# Nanobody variants against a Lasallia pustulata NB-ARC and TPR domain protein

The starting design is a 123-residue nanobody (VHH) that sits against a largely helical surface of an NB-ARC and TPR domain protein from Lasallia pustulata. The target sequence may be just one domain of that protein.

Target: MAEAEAMYRRALEGSEKAWGPEHTSTLDTVDNLGNLYNNQGKMAEAEAMYRRALEGYEKAWGPEHTSTLDTINKLGVLYADQGKMAEAEAMYRRALEGYEKAWGPR

Starting design: QLQLVESGGGLVQAGGSLRLSCTASGFSARMGWFRQGPGKEREFVASIQWVRGDTYYADSVKGRFTISRDNAKNTLYLQMNSLKSEDTAVYYCAALRLVLLLPLELEGIYDYWGKGTRVTVSS

All structures and effects on binding here come from computation, not from experiment. Residues are numbered sequentially along each chain, not by an antibody scheme.

Binder F27, A29, W50 and V51 gather around target Y92. Binder R97, L98, V99 and L101 together span the surface from target N73 and V77 to W103. Salt bridges join binder R52, R97 and E105 to target E100, D81 and R106, respectively. Each mutant is compared with the reference, the best design so far, which is initially the starting design.

## V99Y

Binder V99 rests against target Y92 and L96 and makes a backbone hydrogen bond to target N73. Tyrosine here is predicted to weaken binding. The mutant cannot be placed on the target with confidence, so its contacts are unknown, but the ring may be too large for the space valine occupies.

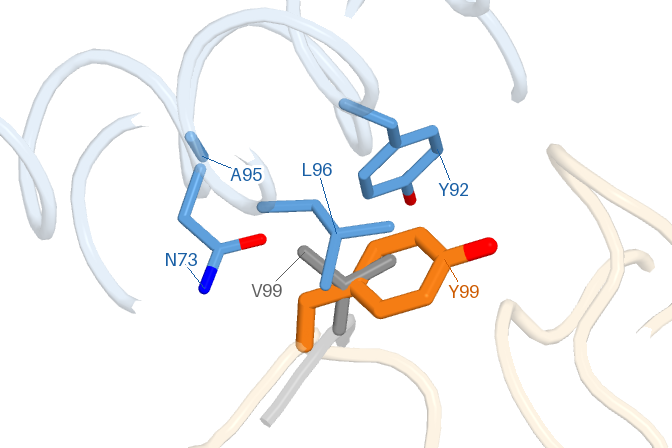
V99Y with target N73, Y92, A95 and L96, showing the old side chain in gray, the new one in orange and target residues in blue. Here and below, any dashes link polar atoms that lie close in one sampled model; the text follows the consensus of the predictions, so the two can differ.

## L101Y

Binder L101 touches target L96, Y99, E100, W103 and R106. The substitution is predicted to strengthen binding, and the mutant becomes the reference. The tyrosine lies against target Y99, E100, W103 and G104 and hydrogen-bonds to the G104 backbone. Its longer reach may suit this end of the target helix.

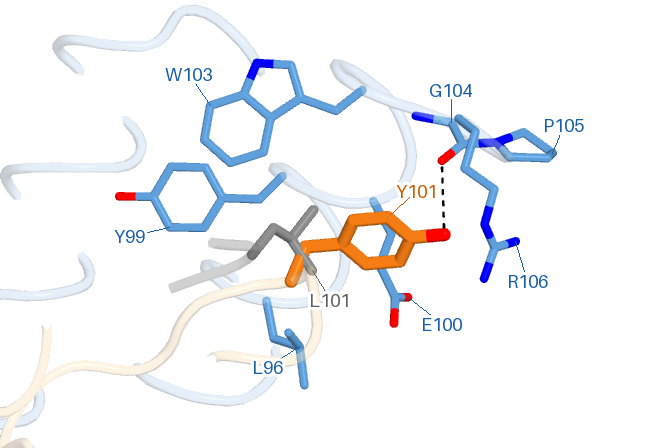
L101Y with target residues including Y99, E100, W103 and G104.

## L100T

Binder L100 only grazes target L96. Threonine is predicted to strengthen binding greatly and is carried forward. It makes just as little contact, but binder V99 now reaches target A95, while binder Y101 leaves target E100. Two like-charge pairings that arose with L101Y also disappear: binder R52 near target R93, and binder D54 near target E100. The benefit is probably indirect, perhaps through the way the loop settles.

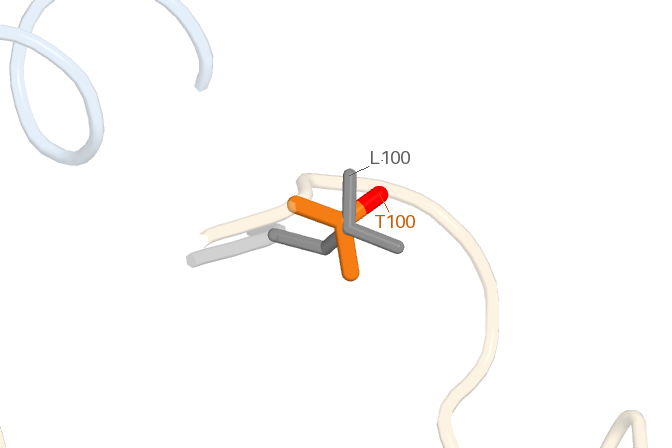
L100T, with no target residue near enough to be drawn.

## Y101F

In the reference, binder Y101 contacts target Y99 and W103. Removing its hydroxyl is predicted to weaken binding. Phenylalanine keeps both aromatic partners, so the contacts do not explain the loss.

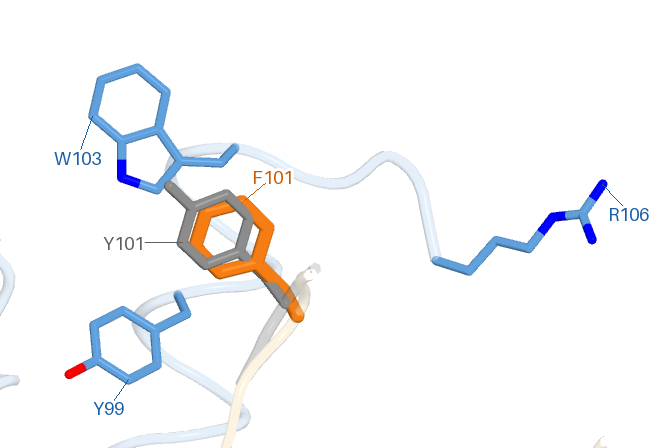
Y101F beside target Y99, W103 and R106.

## W50G

Binder W50 covers target M85, E89 and Y92. With glycine in its place, predicted binding is much weaker. The position no longer holds any lasting contact, and binder V51 loses target L96. New contacts between binder Y56 and target R106 apparently cannot make up for the broad packing surface of the indole.

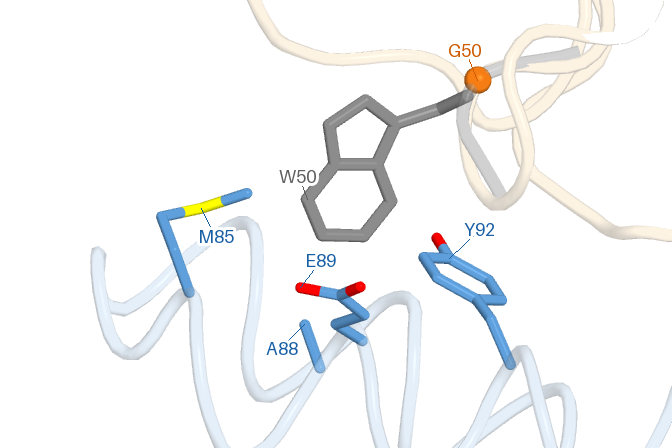
W50G with target M85, A88, E89 and Y92.

## R52M/R97F

Binder R52 touches target L96 and pairs with E100. Binder R97 touches target V77, pairs with D81 and makes a backbone hydrogen bond to Y92. Replacing both arginines with hydrophobic residues is predicted to weaken binding sharply. No reliable bound arrangement emerges. The loss of two salt bridges is a likely cause, though the share of each substitution is unknown.

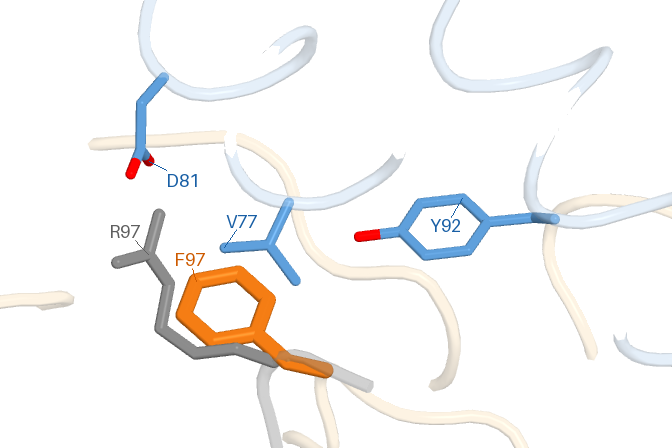
R97F with target V77, D81 and Y92.

## L98F/E105P

Binder L98 sits on target N73 and V77, while binder E105 forms a salt bridge with target R106. Together the substitutions are predicted to weaken binding. F98 adds target K74 and binder Y101 gains target G104 and P105, but the new proline has no stable partner. The lost charge pair, a stiffer loop or the bulkier ring could each outweigh the extra packing.

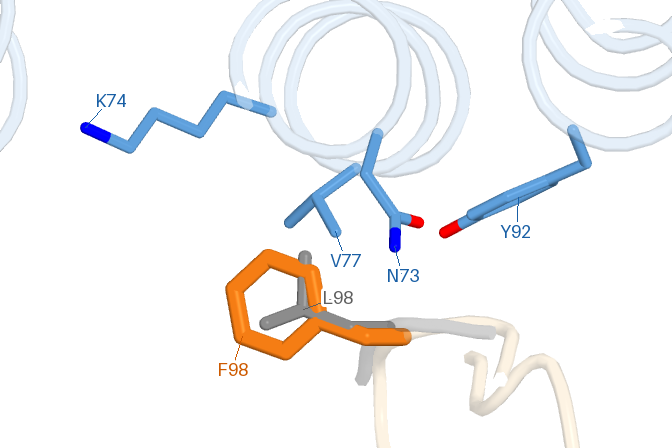
L98F near target N73, K74, V77 and Y92.

## A29Y

The methyl group of binder A29 meets target Y92. Tyrosine is predicted to weaken binding severely. It still touches Y92, and binder V99 gains packing against target N73, but binder V51 loses target L96 and binder Y101 loses target Y99. This suggests that extra bulk here shifts the rest of the interface.

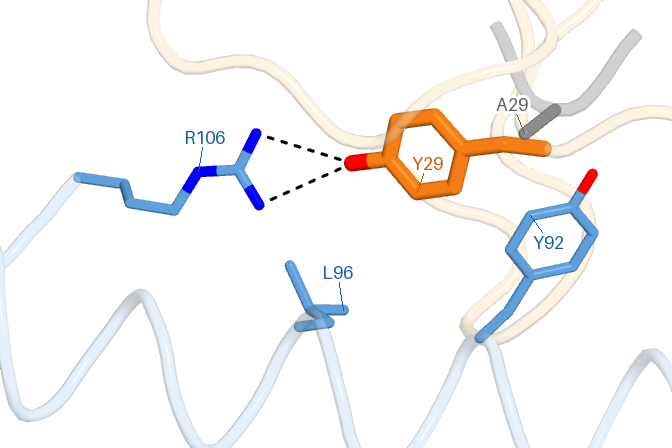
A29Y with target Y92, L96 and R106.

## A29L/Y56D

Binder A29 contacts target Y92, and binder Y56 just brushes target R106. Predicted binding falls steeply in the double mutant. L29 stays against Y92, and D56 makes no persistent contact. Crowding at position 29 would agree with A29Y, although the new negative charge may also contribute.

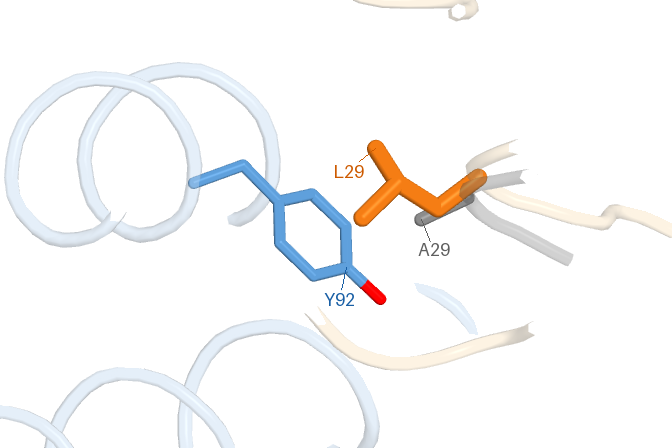
A29L beside target Y92.

## R52Y/L98M

Binder R52 lies on target L96 and pairs with E100, and binder L98 touches target N73 and V77. This pair of substitutions is predicted to weaken binding. Y52 contacts target R93 and L96 and hydrogen-bonds to E97, while M98 retains only target N73. A neutral hydrogen bond may be a poor exchange for the salt bridge, but this mutant does not separate that from the loss of V77.

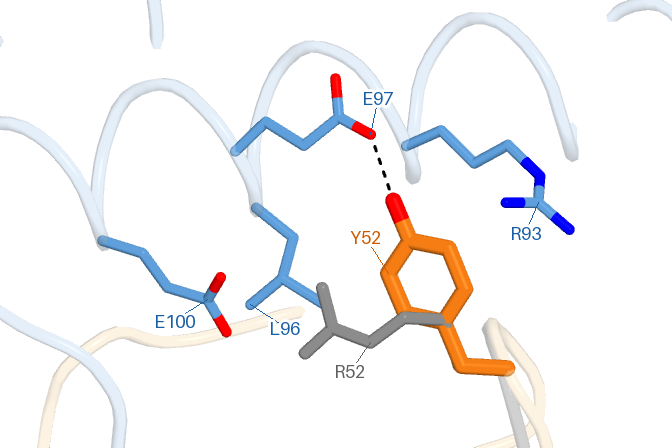
R52Y with target R93, L96, E97 and E100.

## W50F/Y101D

Binder W50 contacts target M85, E89 and Y92, and binder Y101 contacts target Y99 and W103. Changing both leaves predicted binding about the same, and the reference stands. Each new residue keeps those partners, though binder R52 loses target L96. A phenyl ring may be enough at position 50, and position 101 may not need a ring, unless opposing effects cancel.

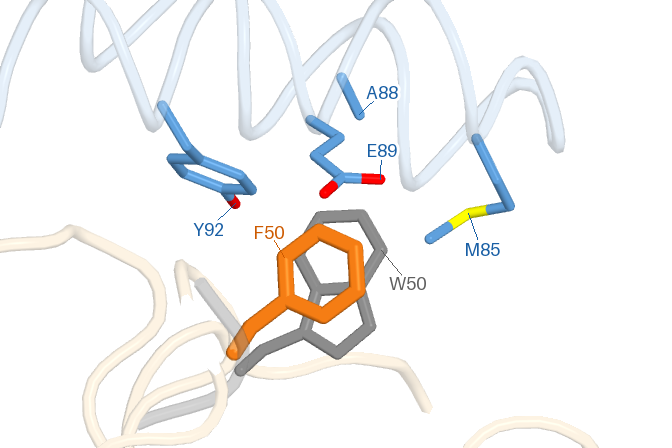
W50F with target M85, A88, E89 and Y92.

## F27Y/R52G

Binder F27 nestles among target A80, M85 and Y92, while binder R52 engages target L96 and E100. The combination is predicted to weaken binding greatly. Y27 keeps the same neighbors, but G52 only skims target R93, and binder W50 loses target E89. Removal of the arginine looks the likelier cause, although a cost from the added hydroxyl cannot be excluded.

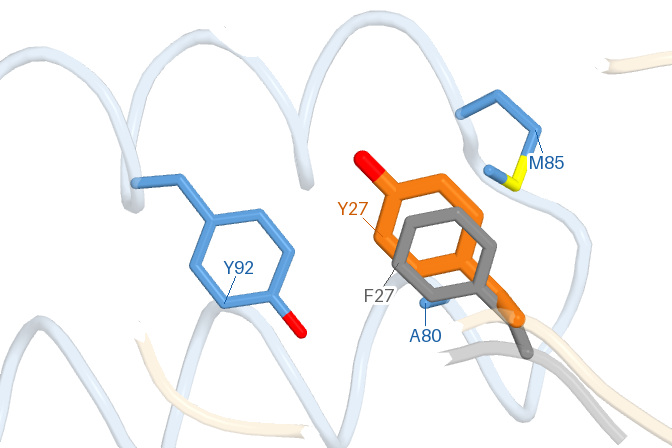
F27Y among target A80, M85 and Y92.

## L102Q

Binder L102 has only a glancing contact with target R106. Glutamine makes no appreciable difference to predicted binding and is not kept. It has no regular target partner, consistent with a position at the margin of the interface.

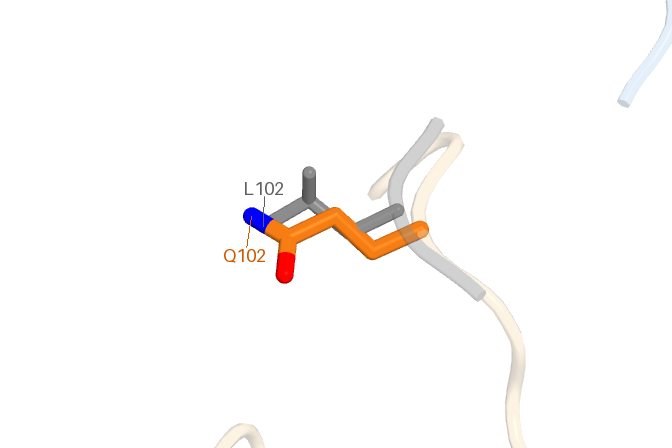
L102Q, with no target residue within drawing range.

## Q49D/L104P

Binder Q49 lightly touches target L96, and binder L104 rests on target R106. The two substitutions are predicted to strengthen binding, and both enter the reference. Neither new residue contacts the target consistently. Instead, binder V51 gains a backbone hydrogen bond to target R93 and gives up target L96. A small rearrangement of the loops may be responsible, and neither substitution can be credited alone.

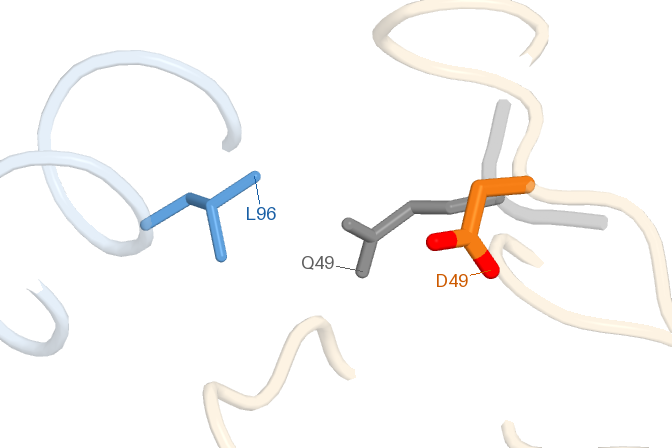
Q49D near target L96.

## Y101M

Binder Y101 now lies against target Y99, W103 and G104. Predicted binding is essentially unchanged with methionine, so tyrosine stays. M101 touches target Y99 and E100, and binder V99 loses target A95. The position seems to accept several ways of packing, though no simple rule explains why leucine and phenylalanine fare worse.

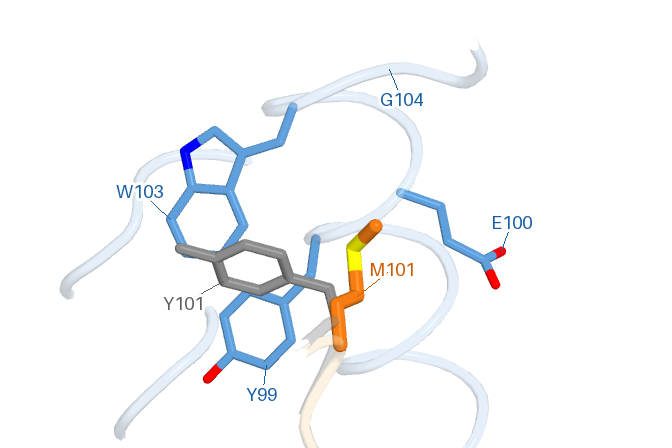
Y101M with target Y99, E100, W103 and G104.

## V99N

Binder V99 fits against target Y92, A95 and L96, with its backbone hydrogen-bonded to target N73. Asparagine is predicted to weaken binding drastically. As with V99Y, the complex cannot be modelled confidently. A polar amide probably pays a price for burial on this nonpolar patch, so the two variants together point to a need for a compact hydrophobic residue.

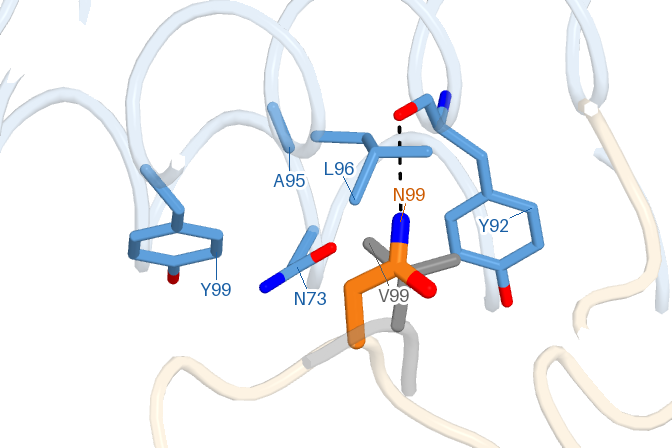
V99N with target N73, Y92, A95, L96 and Y99.

## L98M

Binder L98 contacts target N73 and V77. On its own, methionine is predicted to leave binding much as it is, and the reference is retained. M98 keeps target N73 and trades V77 for K74, plausibly an even exchange for a flexible side chain of similar size. This points to R52Y as the cost in R52Y/L98M, although the reference has since changed.

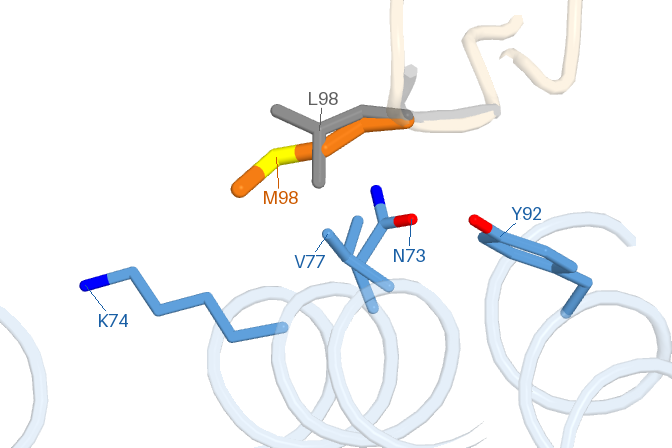
L98M near target N73, K74, V77 and Y92.

## W50H

Binder W50 spans target M85, E89 and Y92. Histidine is predicted to weaken binding. It keeps only a faint contact with E89. Elsewhere, binder V51 replaces binder R52 against target L96, and binder V99 gains target Y99. The smaller, more polar ring probably covers this patch less well than tryptophan or phenylalanine.

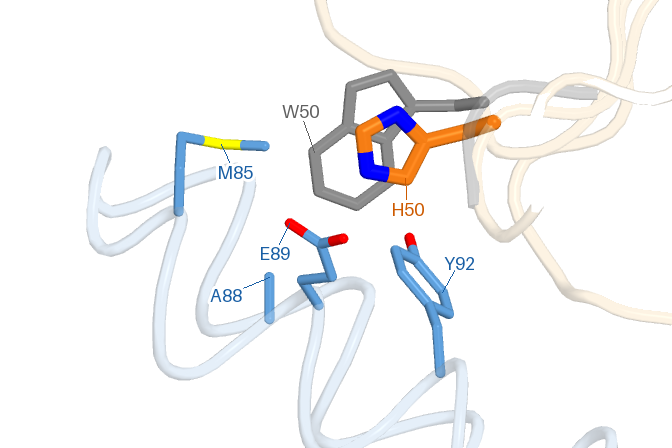
W50H with target M85, A88, E89 and Y92.

## Q49D/L100T/L101Y/L104P

The best design overall carries these four substitutions and is predicted to bind far more strongly than the starting design. Its interface is modelled with confidence.

Final design: QLQLVESGGGLVQAGGSLRLSCTASGFSARMGWFRQGPGKEREFVASIDWVRGDTYYADSVKGRFTISRDNAKNTLYLQMNSLKSEDTAVYYCAALRLVTYLPPELEGIYDYWGKGTRVTVSS

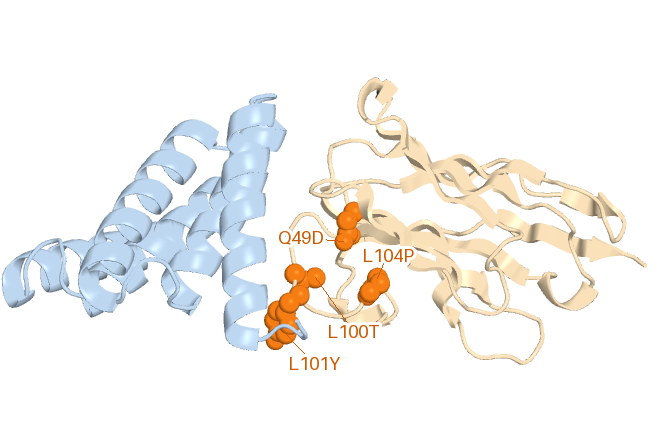
The final complex, with the target in pale blue, the binder in pale orange and the side chains of Q49D/L100T/L101Y/L104P as orange spheres.

The predictions favor a hydrophobic center built around target Y92, formed by binder F27, A29, W50, V51 and V99. Within it, they prefer a small residue at position 29, a large, mostly nonpolar aromatic at 50 and a compact hydrophobic residue at 99. They also favor flanking arginines at binder positions 52 and 97, paired with target E100 and D81, although these are changed only in double mutants.

Binder position 98 accepts leucine or methionine. At binder position 101, tyrosine suits the patch around target Y99 and W103, and methionine does about as well. Binder residues with little direct contact matter too: threonine is strongly preferred to leucine at 100, and D49 and P104 are favored as a pair. The changes to avoid in the binder, on these predictions, are bulk at 29, a large or polar side chain at 99, a small or polar one at 50, and removal of the arginine salt bridges.